# Residue by Residue: A Minibinder Against an Aldolase from Hyphomicrobiales

The target is an aldolase from Hyphomicrobiales, and the binder is a 69-residue minibinder.

Target sequence: MSGSIFTDRERAFEAAYVQQEAARFRVIARRNRMLAAWAADLLGRDDLEIYASEVIAADFTHAGHDDVLKKLMRDFAEGGVNIDEETVRTKMQALLQAASRQSEQI

Starting binder sequence: FTDAEVERVAAEGDYRALIELAVELAFLPGRRFREARRRARRALREFAEGDISAEEFKDEIVRVWRATR

Computed backbone of the complex, before any changes:
């Protein structure tokens, strides 16, 4: 068996791994944008692109805020939106499932 | 992020680090970075919505980062 065959298979596995990682993080980014759209509507914000980037930052950087749930609860409190934490957790779970289903088309 | 770090992130396909870089670009302060912020935010949206490939996202974020140098 030649090393050419093994090299091609290694390249294919590495490409597949990179694609799986990209898909995984795309789903998370999509969920966070869907969360941001939902939250922005409740808050009355019309700067969705900026707000979506804030929510993604909360999830992907530890130098920013704690986590997405804590950011949303803080934003709702500051914006006068009366919503309990359990409702937000349930929405986050539902939107993760929805974002995962949309990734089947990618 | 240094030049060497960005080159590593792009070569390895480290999409967690690419998104972290995109977010840093999306919040660079000041008028001089307005276009960089806009491009980074657009790339994040298009990536999340499936409008661009993961490779296109990577290439755009690297280009935006280089434009801020």
């Amino acid at each position: 068996m030649s090393g050419s065959i093994f090299t091609d298979r290694e390249r294919a596995f590495e490409a597949a791994y990179v694609q799986q990682e990209a898909a995984r993080f795309r789903v998370i980014a999509r969920r966070n944008r869907m969360l941001a759209a939902w939250a922005a509507d409740l808050l009355g914000r019309d700067d969705l692109e900026i707000y979506a980037s804030e929510v993604i930052a909360a999830d992907f950087t530890h130098a920013g805020h704690d986590d997405v749930l804590k950011k949303l609860m803080r934003d709702f409190a500051e914006g006068g939106v009366n919503i309990d934490e359990e409702t937000v957790r349930t929405k986050m779970q539902a939107l993760l499932q929805a974002a995962s289903r949309q990734s089947e088309q990618i | 992020f240094t030049d060497a770090e960005v080159e590593r992130v792009a070569a390895e396909g480290d999409y967690r680090a690419l998104i972290e870089l995109a977010v840093e670009l999306a919040f660079l302060p000041g008028r001089r970075f307005r276009e960089a912020r806009r491009r980074a935010r657009r790339a994040l949206r298009e990536f999340a919505e499936g409008d661009i490939s993961a490779e296109e996202f990577k290439d755009e974020i690297v280009r935006v980062w280089r434009a801020t140098r």

Every structure and every outcome below is a computational prediction; no binding was measured in the lab.

## 1. F to Y at position 27

Change: F to Y at position 27 of the binder. Predicted effect on the binder's hold on the target: looser. The starting design remains the current lead. F27 sits on helix 2, where its ring lies against the target's S53 and E54. The model can't place Y27 with confidence, so its new contacts are unknown. Tyrosine keeps the ring but adds a polar hydroxyl, which may be what this spot tolerates poorly.

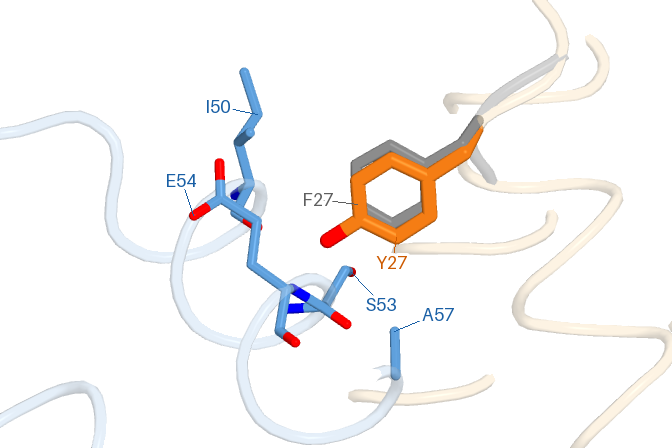
F to Y at position 27, with the old side chain in gray, the new one in orange and the target's I50, S53, E54 and A57 in blue; the variant is laid onto the earlier pose. The close-ups each come from a single predicted structure, whose polar contacts are dashed; only those that persist from model to model count as bonds in the text.

## 2. Y to E at position 15

Per the run, Y to E at position 15 of the binder appears to compromise predicted binding, and the current lead stays as it was. Y15, also on helix 2, rests its ring on the target's V18 and A22. Both are nonpolar, so a negatively charged glutamate is probably a poor substitute for an aromatic ring here. No reliable position is predicted for E15.

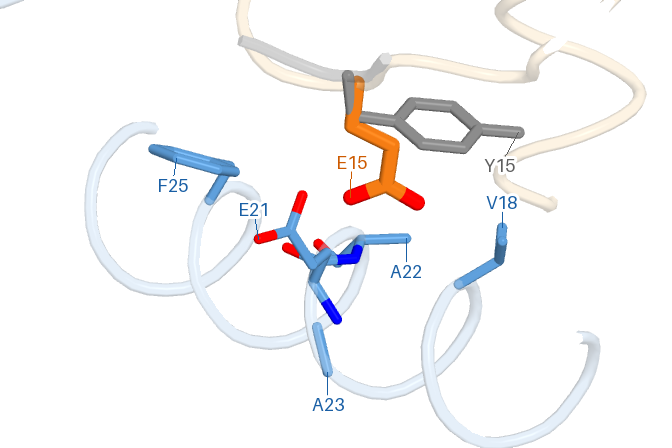
Y to E at position 15, laid onto the earlier pose, with the target's V18, E21, A22, A23 and F25.

## 3. R to Q at position 41

Per the model, R to Q at position 41 of the binder probably impairs recognition of the target, so the mutation is not kept. R41 is on helix 3 and lays its long side chain against the target's I50. Glutamine is shorter and carries no charge, and either loss could matter. The placement of Q41 is too uncertain to say which.

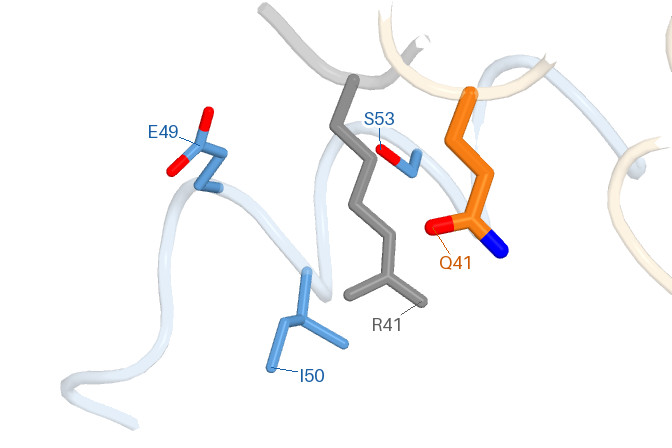
R to Q at position 41, with the target's E49, I50 and S53.

## 4. G to S at position 50

Predicted affinity after G to S at position 50 of the binder stands far above that of the current lead, so this variant takes over as lead. Position 50 is in a loop, where G50 only grazes the target's R26. S50 forms a hydrogen bond to the target's R30, and the binder's V23 now also touches the target's I56. Serine brings a small polar group that glycine lacks, which likely accounts for the new bond.

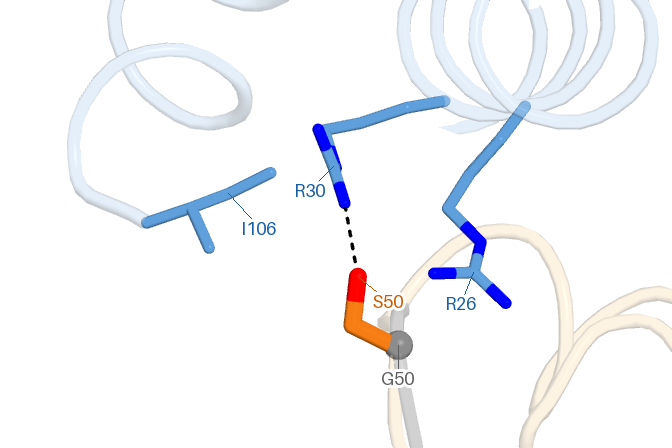
G to S at position 50, with the target's R26, R30 and I106.

## 5. R to L at position 16

Change: R to L at position 16 of the binder. Predicted effect on the binder's hold on the target: much looser. The current lead, with S50, is unchanged. R16 is on helix 2 and stretches across two target aromatics, F25 and F60. Leucine is greasy enough to sit near such rings, but it is shorter and uncharged, so this position may need arginine's reach, its charge or both. L16 has no dependable predicted position.

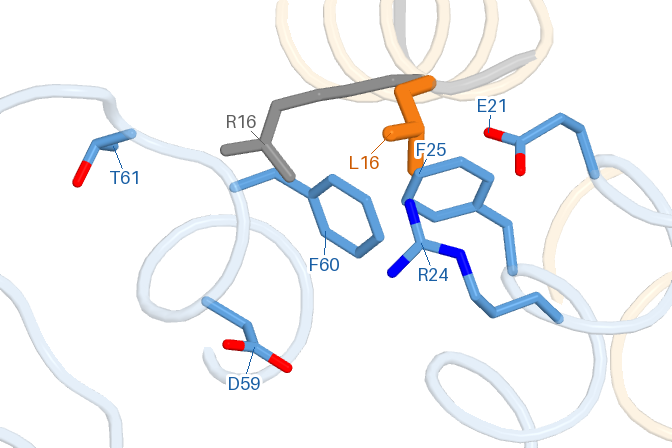
R to L at position 16, laid onto the earlier pose, with the target's E21, R24, F25, D59, F60 and T61.

## 6. F to E at position 47

Per the run, F to E at position 47 of the binder appears to compromise predicted binding badly, and the current lead holds. F47, on helix 3, packs against the target's F25 and R26, and its backbone hydrogen-bonds to R26. Glutamate could in principle attract R26, but it gives up the aromatic surface facing F25, which is probably the greater loss. The model is unsure where E47 goes.

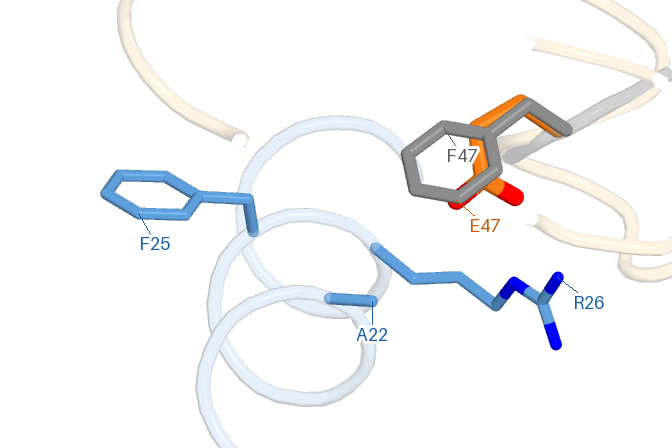
F to E at position 47, laid onto the earlier pose, with the target's A22, F25 and R26.

## 7. A to N at position 26, F to W at 47, A to D at 54

Per the model, this trio of binder mutations probably impairs recognition of the target severely, and none is carried forward. On helix 2, A26 has no steady contact, while N26 hydrogen-bonds to the target's S53. On helix 4, A54 scarcely meets the target, while D54 forms a salt bridge with its R26. W47 still packs on the target's F25 and R26 but loses the backbone hydrogen bond to R26.

Elsewhere, V23 lets go of the target's I56, A48 of its R33, and I52 of its backbone bond to R26. The new polar contacts may simply not repay those losses. With three mutations together, none can be singled out.

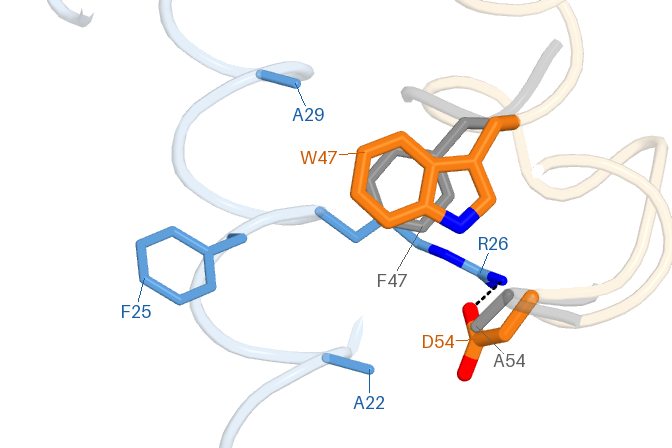
F to W at position 47 and A to D at position 54, with the target's A22, F25, R26 and A29.

## 8. V to P at position 23, F to G at 27, A to G at 54

Predicted affinity after these three binder mutations stands far below that of the current lead, which is kept. V23 and F27 share helix 2: V23 covers the target's I56 and A57, and F27 covers S53 and E54. A54 on helix 4 makes only slight contact. None of the replacements is placed with confidence. Proline tends to disrupt helices and glycine has no side chain to pack, so a damaged helix 2 is a fair guess, though the shares can't be separated.

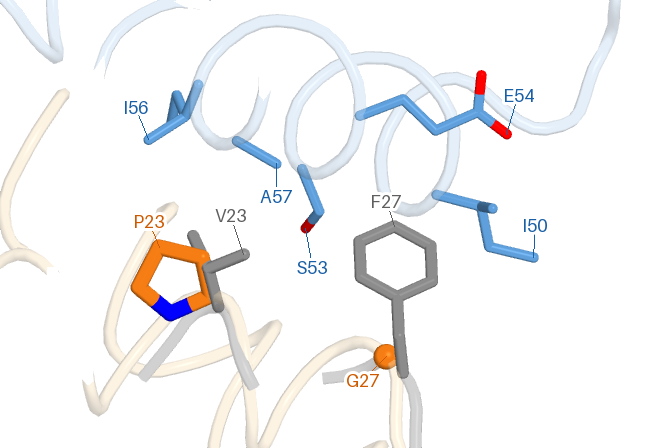
V to P at position 23 and F to G at position 27, laid onto the earlier pose, with the target's I50, S53, E54, I56 and A57.

## 9. Y to P at position 15

Change: Y to P at position 15 of the binder. Predicted effect on the binder's hold on the target: much looser. The current lead stays. Y15 normally covers the target's V18 and A22; P15 instead touches the target's I50, because the whole binder is predicted to dock differently. Proline removes the aromatic ring and strains the helix, and either could be behind the shift.

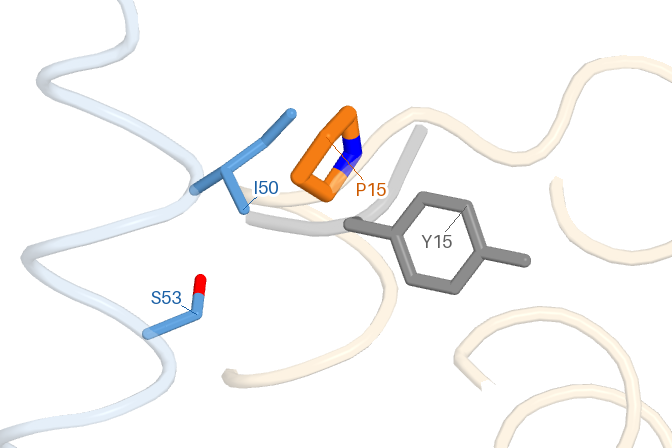
Y to P at position 15, with the old binder laid onto the new pose, and the target's I50 and S53.

## 10. R to W at position 45, S to Q at 53, A to W at 54

Per the run, this set of binder mutations appears to compromise predicted binding heavily, and it is dropped. R45 on helix 3 forms a salt bridge with the target's E49, and packs on that residue and on the target's R33 despite the like charge. S53, in a loop, and A54, on helix 4, barely reach the target's R26. Tryptophan can't form the salt bridge, a plausible part of the problem, but the two other mutations may contribute. All three new side chains lack a confident position.

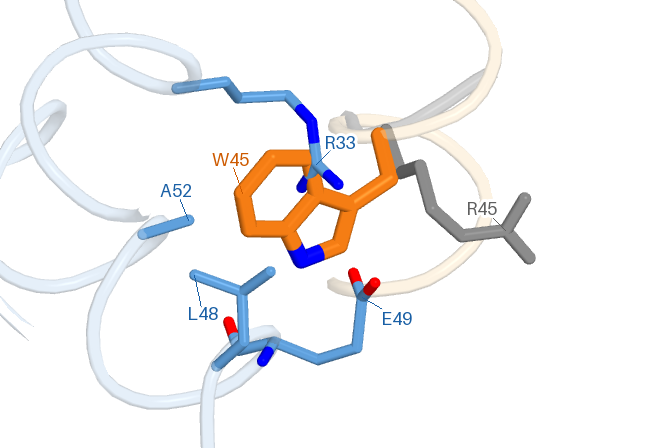
R to W at position 45, laid onto the earlier pose, with the target's R33, L48, E49 and A52.

## 11. R to H at position 16

Per the model, R to H at position 16 of the binder probably impairs recognition of the target by a wide margin, and the current lead is kept. R16 spans the target's F25 and F60. Histidine has an aromatic ring, but it is shorter than arginine and usually carries less positive charge. Leucine at this position shares both shortfalls, so length and charge remain the likely needs. H16 can't be placed reliably.

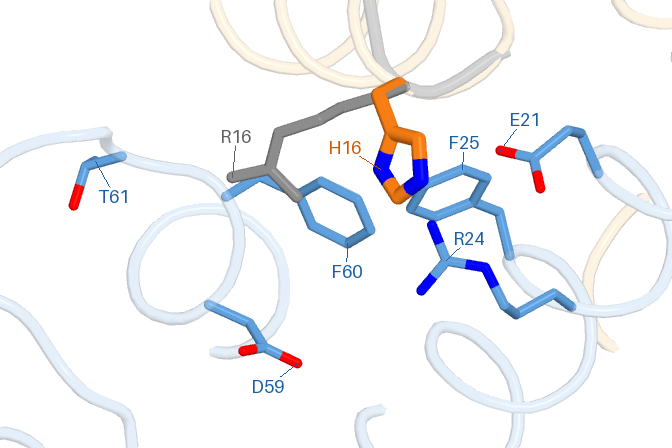
R to H at position 16, laid onto the earlier pose, with the target's E21, R24, F25, D59, F60 and T61.

## 12. I to Y at position 52

Predicted affinity after I to Y at position 52 of the binder stands far below that of the current lead, which remains in place. This loop residue holds the target's R26 through a backbone hydrogen bond, and Y52 keeps it. The binder's E49 gains packing on the target's R33, but S50 loses its hydrogen bond to the target's R30. Bulky tyrosine may disturb the loop, though these contacts alone don't fully explain so large a drop.

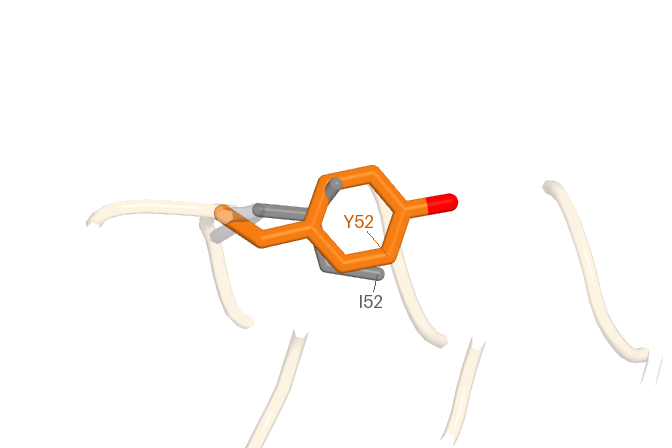
I to Y at position 52, where no target residue is close enough to be drawn.

## 13. R to V at position 41

Change: R to V at position 41 of the binder. Predicted effect on the binder's hold on the target: much looser, so the mutation is not kept. R41 packs on the target's I50, whereas V41 touches the target's E49, and V23 loses the target's I56. Like glutamine here, valine is shorter than arginine and uncharged, which again points to length, charge or both.

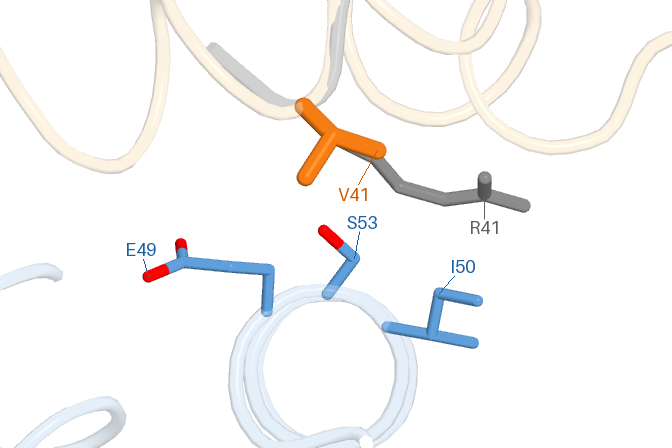
R to V at position 41, with the target's E49, I50 and S53.

## 14. I to M at position 19, R to G at 32, A to E at 67

Per the run, this binder trio appears to boost predicted binding, and all three mutations join S50 in the current lead. On helix 2, M19 covers the target's F25 and F60 just as I19 does. Position 32, in a loop, and position 67, on helix 4, have no steady target contact before or after.

Nearby, E20 gains packing on the target's F60, F27 on its A57, and S50 a hydrogen bond to its R26. Flexible methionine may ease these adjustments, but the trio can't be untangled.

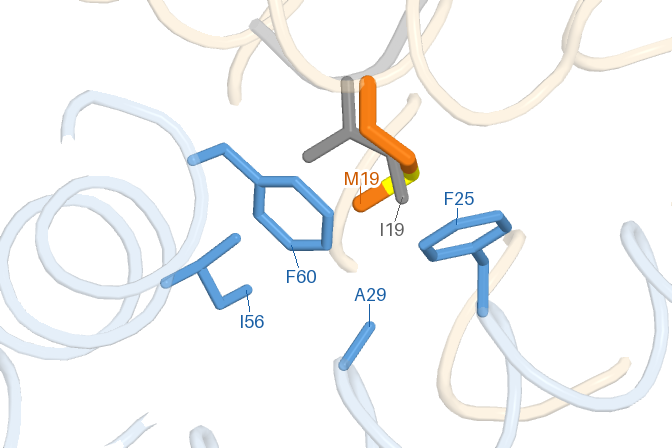
I to M at position 19, with the target's F25, A29, I56 and F60.

## 15. R to Y at position 45, A to H at 48, I to S at 52

Per the model, these three binder mutations together probably impair recognition of the target severely, and the current lead stands. R45 forms a salt bridge with the target's E49. A48, also on helix 3, nestles against the target's A29, R30 and R33, with a backbone hydrogen bond to R30. I52 contributes its backbone bond to R26. None of the new residues has a trustworthy placement. Losing a charge pair and crowding a small residue's site are both plausible causes, but neither is isolated.

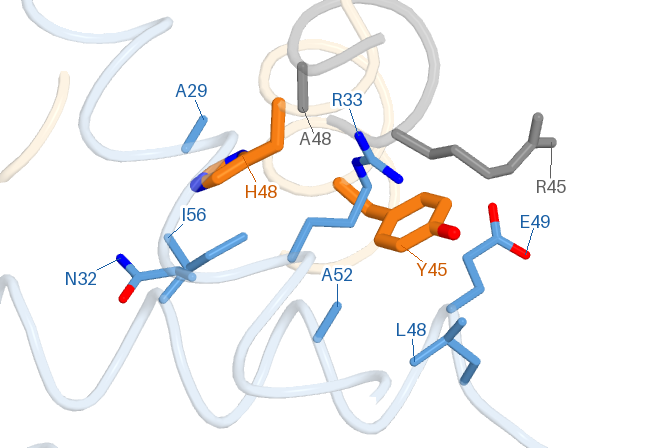
A to H at position 48 and R to Y at position 45, with the target's A29, N32, R33, L48, E49, A52 and I56.

## 16. F to V at position 27

Predicted affinity after F to V at position 27 of the binder stands below that of the current lead, which is retained. F27 now covers the target's S53, E54 and A57; V27 only brushes S53 and A57. V23 picks up the target's F60, while S50 loses its hydrogen bond to R26. Valine is smaller and has no ring, so it probably fills this site less well.

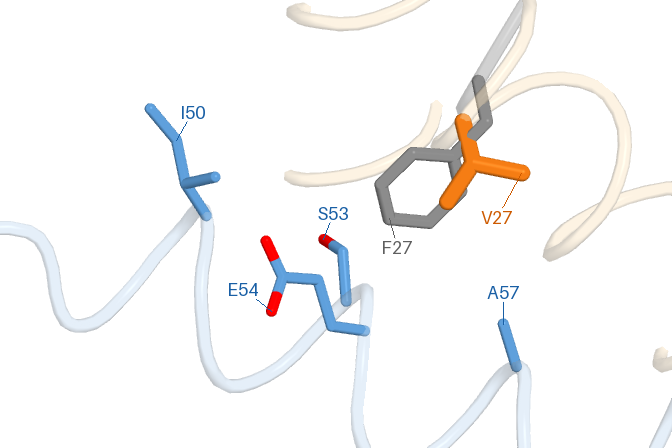
F to V at position 27, with the target's I50, S53, E54 and A57.

## 17. A to Q at position 17

Change: A to Q at position 17 of the binder. Predicted effect on the binder's hold on the target: neither tighter nor looser, so the current lead is not replaced. Position 17 is on helix 2 but has no steady target contact with either residue, which fits the flat result. F27 does lose the target's A57, and S50 its hydrogen bond to R26, with no visible cost in the prediction.

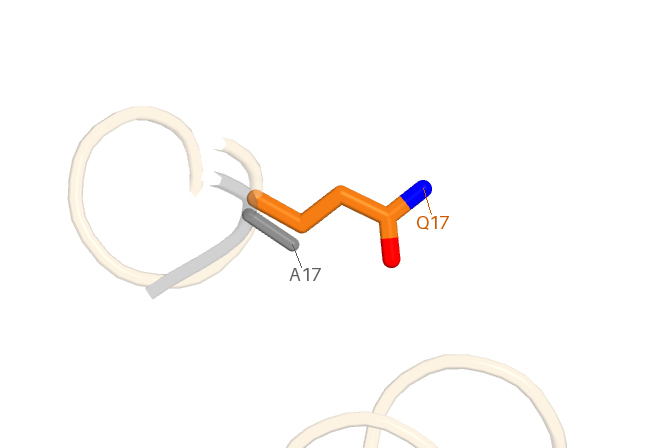
A to Q at position 17, where no target residue is close enough to be drawn.

## 18. F to P at position 1

Per the run, F to P at position 1 of the binder appears to boost predicted binding, and the variant becomes the current lead. Position 1 lies in a loop at the chain's start and doesn't steadily touch the target either way. The changes are elsewhere: E20 gains packing and a hydrogen bond on the target's H62, while F27 loses A57. How the first residue would cause this isn't clear from the contacts.

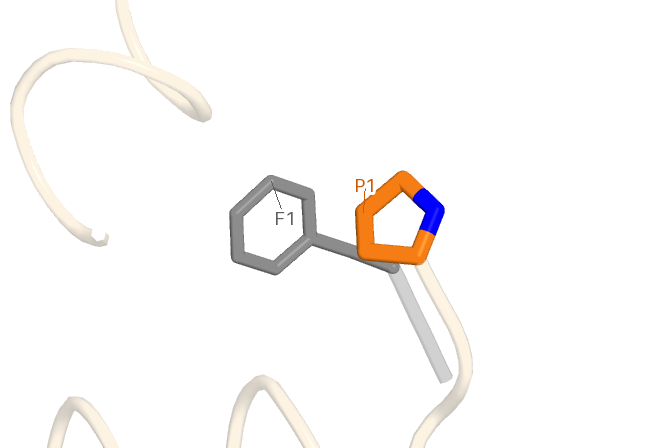
F to P at position 1, where no target residue is close enough to be drawn.

## The final design

The best design overall is this last lead, carrying P1, M19, G32, S50 and E67. It is predicted to bind far better than the starting design.

Final binder sequence: PTDAEVERVAAEGDYRALMELAVELAFLPGRGFREARRRARRALREFAESDISAEEFKDEIVRVWRETR

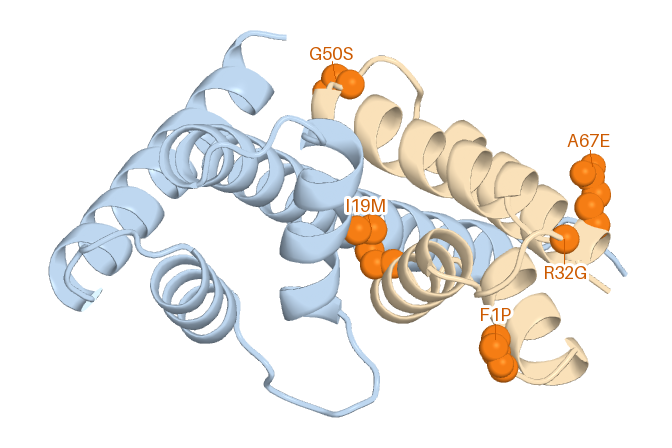
The whole final complex, with the target in pale blue, the binder in pale orange and the side chains that differ from the start as orange spheres.

## What this target wants from a binder

The predictions favor a helix 2 that lays varied side chains along the target. Position 15 wants an aromatic ring over V18 and A22; a negative charge or proline does worse. Position 16 wants arginine against F25, since leucine and histidine both fall far short. Position 27 wants phenylalanine by S53 and E54, with tyrosine and valine both weaker. Methionine suits position 19 near F25 and F60, though it was tried only alongside other mutations.

On helix 3, position 41 favors a long, positively charged arginine. Position 47 favors phenylalanine against F25 and R26, and glutamate there is costly. Arginine at 45, paired with the target's E49, and a small alanine at 48 look worth keeping, but their replacements were tested only in groups.

In the loop that follows, a small polar serine at 50 is the clearest single gain, and isoleucine at 52 is better left alone than swapped for tyrosine. Avoid proline within helix 2, and don't count on a new polar contact to make up for lost packing. Finally, residues that never touch the target can still shift a prediction, as position 1 shows, so they deserve testing too.